# Mutating a nanobody against flatworm Filamin-A

Target, Filamin-A from Platyhelminthes: MVTGPQRSMGYSQADAVTCSGAGLTQAYIGATNSFTVNAQNAGNDVLYVGVSGPVVPCEEVNIKHLGDNLFGVQYSVRDRGRHYIMVKWGETHIPGSPFIVDVI

Starting nanobody (VHH): QVQLVESGGGLVQVGGSLRLSCVVSGSNVRLLVMGWYRQAPGKRREMVADITSDGRTKYAGSVKGRFTISRDNAKKTSYLQMNNVKPEDTGVYYCRLISDDDYWGQGTQVTVSS

This is the structural model for those sequences.
């Protein structure tokens, strides 16, 4: 048997990242839409957030590091319809990503 | 490198049927959400349908009951079955894949004639 654990100092644990907030389920044109990302138990990596709409492939997203691997995310949308919120820790989608938001 | 290739477009008579296919190529591509969009001349691109990896579907109201989206994960393919087509269904149809990134095909023309 040769399958021992092979872990590096930079191991990313995207499965330990959680998200919460109304902006993961509802979004409105002209509003600031928001949610929180908690990566406190997820090791060291980089948070990536993208919002892809039905017309515009990349919506405006602002990420603020709140300390201790907590993040506030704000985003704007320009079009009604289905949007995908892609949240990745490093190169890996977190649980629940892509989140689906239908903009009214 | 991920590529999406649509096929099956063309001329179809009002009330007729057409089936579009989108094949995804590339190694280790995750098929998270697959979708179809369309754009008529002078109009904005609009969603027609999408389907999640667990099979949940959403349709635009204008096509509900007439179009069906499906996927074959083994073939890395999504399908749009277009039944009872109308003149307003004319346009370029694009497939979309939500994977590690957001990918679009080049589009296939559908023209509905009387």
């Amino acid at each position: 048997m040769v399958t021992g654990p092979q872990r590096s100092m930079g191991y990313s644990q995207a499965d330990a990242v959680t998200c919460s907030g109304a902006g993961l389920t509802q979004a409105y044109i002209g509003a600031t839409n928001s949610f929180t990302v908690n990566a406190q138990n997820a090791g060291n990596d980089v948070l990536y957030v993208g919002v892809s709409g039905p017309v515009v492939p990349c919506e405006e997203v602002n990420i603020k590091h709140l300390g201790d691997n907590l993040f506030g995310v704000q985003y704007s949308v320009r079009d009604r319809g289905r949007h995908y919120i892609m949240v990745k820790w490093g190169e890996t989608h977190i649980p629940g990503s892509p989140f689906i938001v239908d903009v009214i | 490198q991920v590529q999406l290739v649509e096929s099956g477009g063309g001329l179809v008579q009002v009330g007729g049927s057409l089936r579009l296919s989108c094949v995804v190529s590339g190694s280790n591509v995750r098929l998270l959400v697959m979708g179809w969009y369309r754009q008529a001349p002078g109009k904005r691109r609009e969603m027609v349908a999408d389907i999640t990896s667990d099979g949940r579907t959403k349709y635009a109201g204008s096509v509900k009951g007439r179009f069906t989206i499906s996927r074959d994960n083994a073939k890395k393919t999504s399908y749009l079955q277009m039944n009872n087509v109308k003149p307003e269904d004319t346009g370029v149809y694009y497939c979309r894949l939500i994977s590690d990134d957001d990918y679009w095909g080049q589009g296939t023309q559908v023209t509905v004639s009387s």

The site lay across the target's β-strands, including the one bearing Arg82, Tyr84, Met86 and Lys88, and extended to a loop carrying His93 and Pro98. The nanobody met it with all three CDRs and a few framework residues. Numbering is sequential along each chain and follows no antibody scheme.

All structures and binding effects here were computed, and none was measured. Each variant was built on and compared with the baseline, the best design up to that point.

## 1. R30Y

R30Y, in CDR1, was predicted to impair binding severely. Arg30 had only grazed the target's His93, and the tyrosine packed against it. Elsewhere, however, the binder's Tyr37 left Pro54, its Arg44 lost a salt bridge to Asp79, and its Asp100 lost a backbone hydrogen bond to Lys88. These losses probably outweighed the local gain.

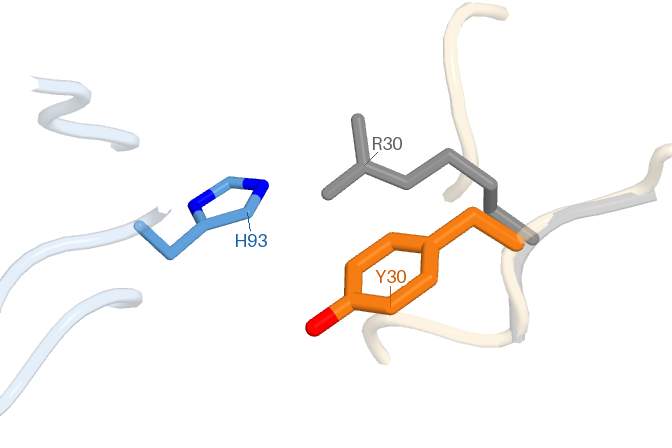
R30Y beside the target's His93, with the old binder laid onto the new pose and the old side chain in gray, the new in orange and target residues in blue. These views use one predicted model apiece and draw its polar contacts as dashes; the description keeps to bonds found in a majority of the models.

## 2. R30Y/K58L/D100F

The variant R30Y/K58L/D100F was expected to be a stronger binder and became the baseline. Tyr30 again lay against His93. In CDR2, Lys58 had placed a positive charge beside the target's Arg82; leucine removed that charge and packed on both Arg82 and the target's Ile100. In CDR3, Phe100 exchanged the aspartate's backbone hydrogen bond for broad packing on the target's Tyr48, Val49, Gly50, Met86 and Lys88.

The pose shifted, bringing the binder's Leu32 onto Met86 and letting its Arg56 hydrogen-bond to the Pro98 backbone, while a few other contacts lapsed. Relief of repulsion and added nonpolar burial were both plausible causes, but their shares could not be separated.

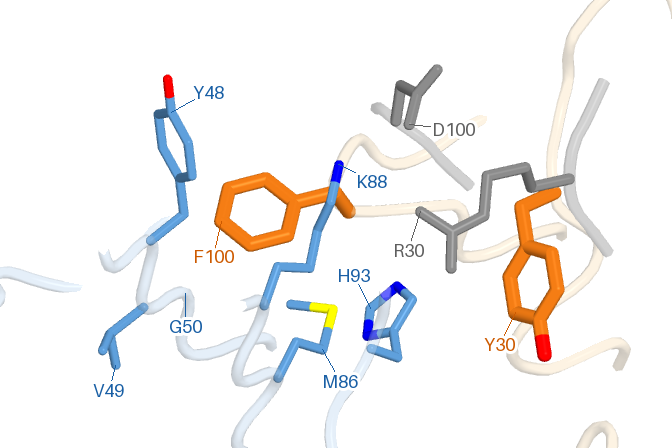
D100F and R30Y with the target's Tyr48, Val49, Gly50, Met86, Lys88 and His93, the old binder laid onto the new pose.

## 3. L58Y

With L58Y, predicted binding was greatly impaired. Tyrosine kept the contact with the target's Arg82 but lost the one with its Ile100. A long, rigid ring with a polar tip may have fitted poorly between them.

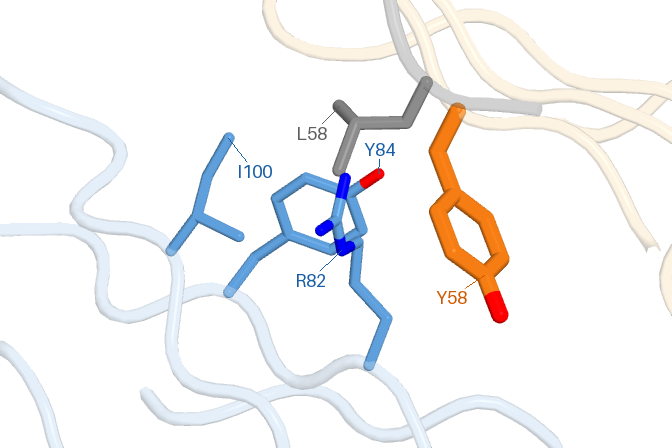
L58Y with the target's Arg82, Tyr84 and Ile100.

## 4. L58F

L58F was expected to give a weaker binder. Phenylalanine touched the target's Arg82 and Ile100 just as leucine had, so the contacts did not explain the drop. Perhaps a branched aliphatic shape suited the space better than a flat ring.

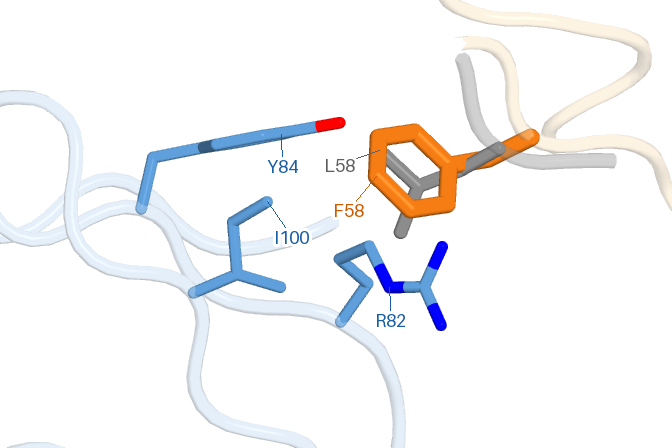
L58F with the target's Arg82, Tyr84 and Ile100.

## 5. V33F

A large impairment of binding was predicted for V33F, in CDR1. Val33 had rested against the target's Tyr84, and with phenylalanine there the complex could not be placed reliably. The ring may simply have been too bulky.

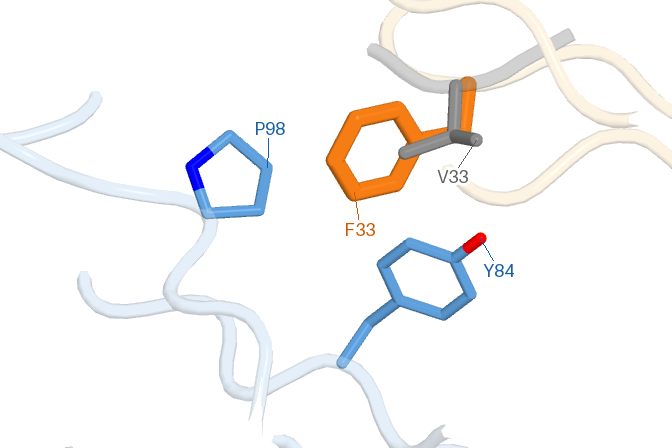
V33F with the target's Tyr84 and Pro98.

## 6. L58E

The L58E variant was expected to be a much weaker binder. Glutamate packed on the target's Arg82 and formed a salt bridge with it, but gave up leucine's contact with the target's Ile100. Charge pairing apparently did not repay the lost nonpolar packing and the cost of stripping water from a carboxylate.

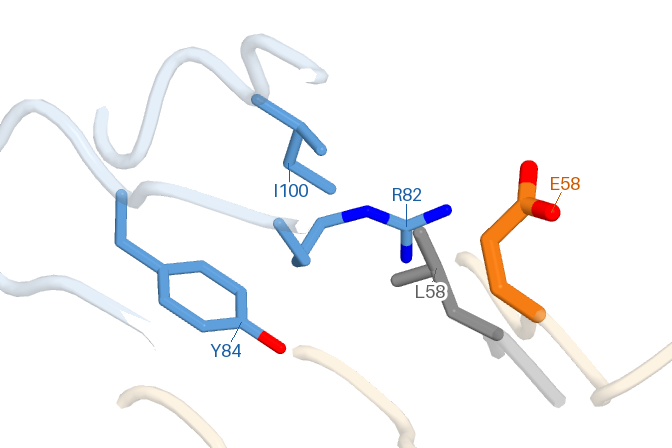
L58E with the target's Arg82, Tyr84 and Ile100.

## 7. D50E

D50E, in CDR2, was predicted to improve binding and was carried forward. In the baseline, Asp50 packed on and hydrogen-bonded to the target's Tyr84. Glutamate, one methylene longer, kept both interactions and added a salt bridge to Arg82, which was the likely benefit.

The binder's Phe100 also reached His93. There were costs too: its Ile98 left Met86, and its Arg96 lost hydrogen bonds to the target's Ser52 and Gly53 backbone and came close to the like-charged Arg82.

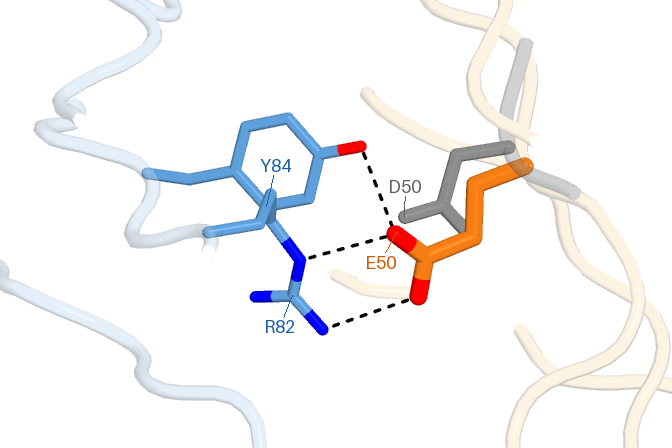
D50E with the target's Arg82 and Tyr84.

## 8. L58G

L58G was predicted to impair binding heavily. Leu58 by now packed on the target's Arg82, Tyr84 and Ile100, whereas glycine scarcely reached Arg82. The binder's Tyr37 also lost a hydrogen bond to Arg82, and Phe100 left His93. Arg96 and Ile98 recovered their earlier contacts, but this seemingly could not make up for the missing side chain.

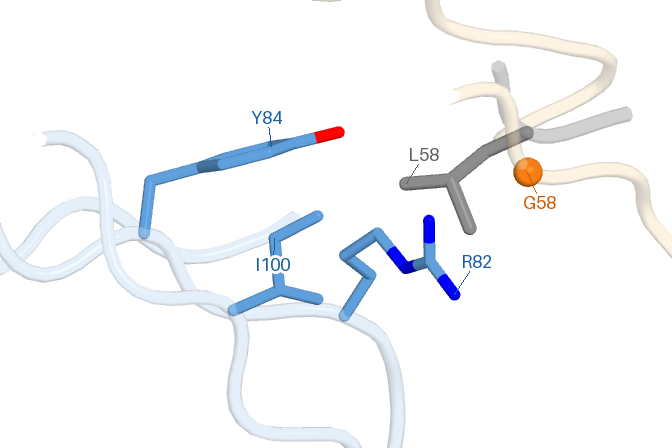
L58G with the target's Arg82, Tyr84 and Ile100.

## 9. V33K/T52S/F100L

Combining V33K/T52S/F100L gave what was expected to be a far weaker binder. No dependable pose emerged. The mutations put a charge where Val33 had packed on the target's Tyr84, took a methyl from the threonine lying on Pro98, and removed the Phe100 ring. Any of these could have been responsible.

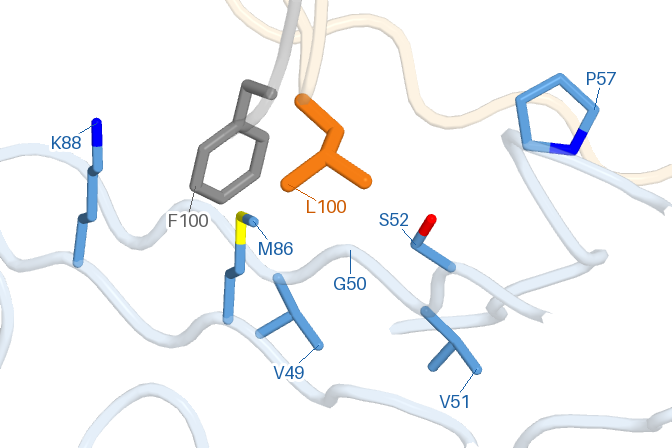
F100L with target residues including Val49, Gly50, Met86 and Lys88.

## 10. Y30E/L32Y/F100M

For Y30E/L32Y/F100M, the prediction was sharply impaired binding. In CDR1, Tyr30 had packed on the target's His93, and Leu32 on Met86, His93 and Pro98; neither replacement held a lasting contact. Met100 kept most of phenylalanine's partners but also lost His93. The binder's Leu31 gained a backbone hydrogen bond to that histidine, yet the combined loss of packing around it probably mattered more.

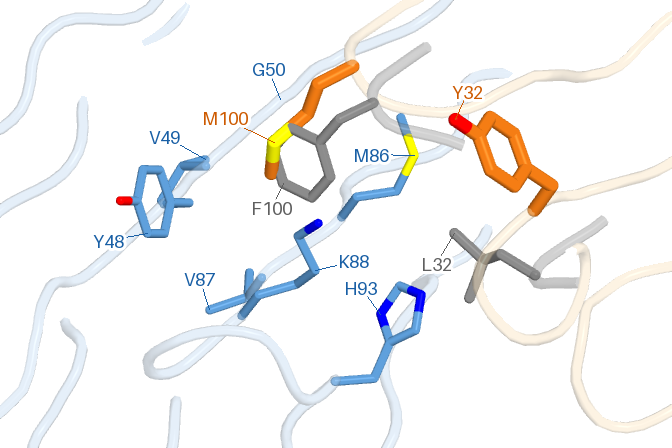
F100M and L32Y with target residues including Tyr48, Met86, Lys88 and His93.

## 11. R56K/I98H/F100L

R56K/I98H/F100L was expected to be a much weaker binder. Its placement on the target was uncertain. The mutations altered the arginine that bonded to the target's Pro98 backbone, put a polar ring where the binder's Ile98 had packed on Tyr84, and shrank Phe100. F100L had now appeared in two impaired variants, but never alone, so its own effect remained unknown.

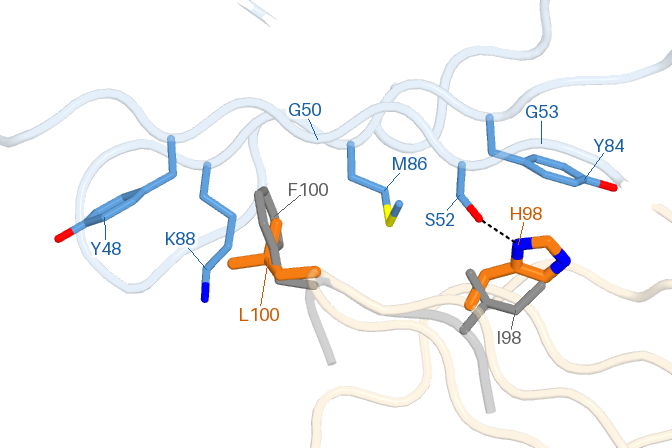
F100L and I98H with target residues including Tyr48, Tyr84, Met86 and Lys88.

## 12. L32W/R56P/F100P

Binding was predicted to be badly impaired by L32W/R56P/F100P. The model found no convincing arrangement for the complex. Tryptophan may have crowded Leu32's place against the target's Met86, His93 and Pro98. The prolines removed Arg56's hydrogen-bonding group and Phe100's ring, and could also have distorted CDR2 and CDR3.

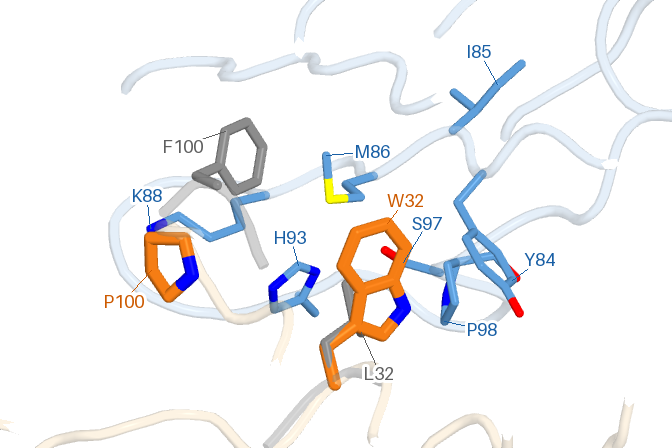
F100P and L32W with target residues including Met86, Lys88, His93 and Pro98, the variant laid onto the earlier design's pose.

## 13. F100Y

The single mutation F100Y was expected to yield a far weaker binder. Phe100 had been surrounded by the target's Tyr48, Val49, Gly50, Met86, Lys88 and His93, and adding one hydroxyl left the pose unresolved. The patch may have offered that group neither room nor a hydrogen-bond partner.

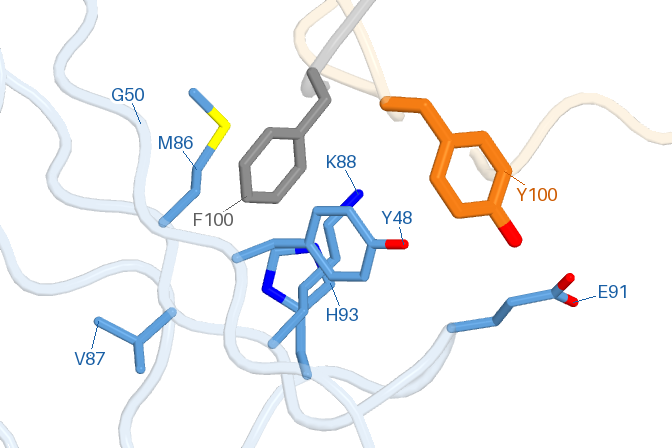
F100Y with target residues including Tyr48, Gly50, Met86, Lys88 and His93.

## 14. S99D

With S99D, in CDR3, the nanobody was expected to be a stronger binder, and this variant became the baseline. Ser99 had only brushed the target's Met86, whereas aspartate hydrogen-bonded to His93. A carboxylate is a good acceptor for an imidazole NH, and the gain probably came from adding this bond where there was little packing to lose.

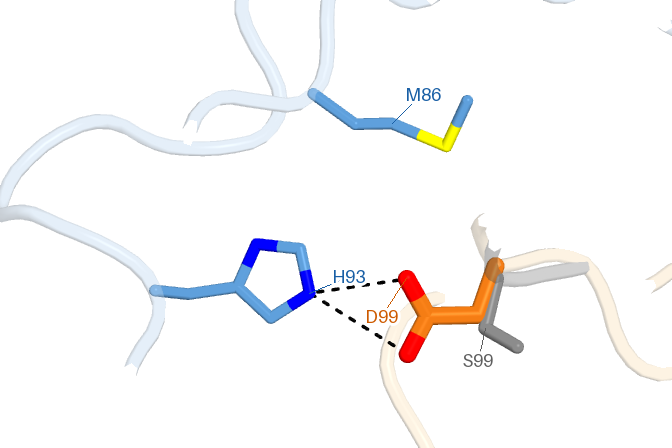
S99D with the target's Met86 and His93.

## 15. L32A

L32A was predicted to impair binding substantially. Alanine lost leucine's contact with the target's Met86 and made only glancing contact with His93 and Pro98. The binder's Val33 picked up Pro98, but Leu58 left the target's Ile100 and Phe100 left His93. Leu32 therefore seemed both to fill a hollow and to steady the wider interface.

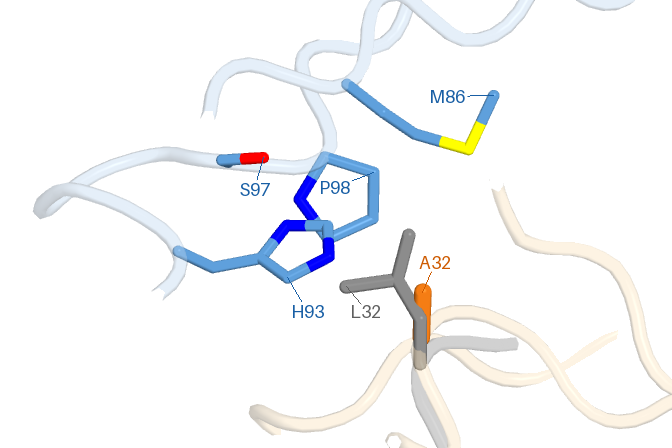
L32A with the target's Met86, His93, Ser97 and Pro98.

## 16. E50W

The E50W variant was expected to be a very much weaker binder. It had no trustworthy pose. Tryptophan could not reproduce glutamate's salt bridge to the target's Arg82, and its bulk may have disrupted the hydrogen bond and packing with Tyr84.

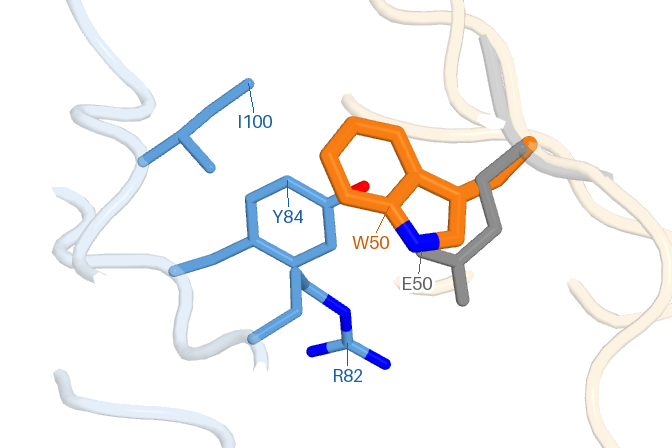
E50W with the target's Arg82, Tyr84 and Ile100, the variant laid onto the earlier design's pose.

## The resulting design

The best design overall was variant 14, carrying R30Y/D50E/K58L/S99D/D100F. Its interface was modelled with confidence, and it was expected to be a far stronger binder than the starting nanobody.

Final sequence: QVQLVESGGGLVQVGGSLRLSCVVSGSNVYLLVMGWYRQAPGKRREMVAEITSDGRTLYAGSVKGRFTISRDNAKKTSYLQMNNVKPEDTGVYYCRLIDFDDYWGQGTQVTVSS

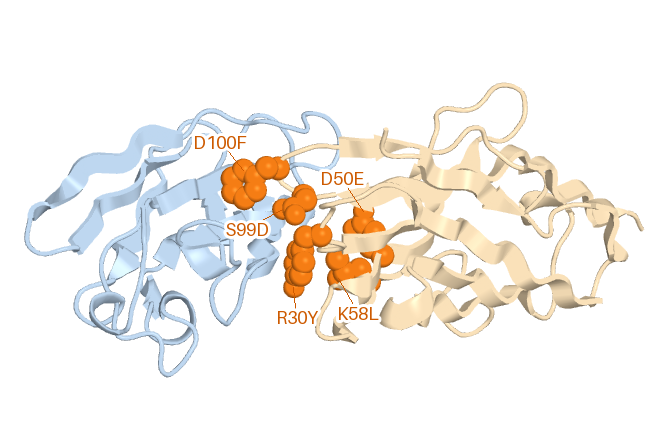
The whole final complex, with the target in pale blue, the binder in pale orange and side chains that differ from the start as orange spheres.

## What this target wants

The predictions favored closely fitted nonpolar side chains at four binder positions. Phe100 covered the patch from the target's Tyr48, Val49 and Gly50 to Met86, Lys88 and His93. Leu32 sat against Met86, His93 and Pro98, Val33 against Tyr84, and Leu58 against Arg82, Tyr84 and the target's Ile100.

Acidic residues were favored where they added a polar bond without sacrificing packing: Glu50 reaching Arg82 while holding Tyr84, and Asp99 bonding to His93. The binder's Thr52, Arg56 and Ile98 also made contacts but were never changed alone, and Tyr30 was kept only as part of a combination.

The predictions argued against a hydroxyl on the ring at 100, a bulky aromatic at 33 or 50, and trimming Leu32. At 58, rings, glycine and glutamate all fared worse than leucine, even when glutamate formed a salt bridge.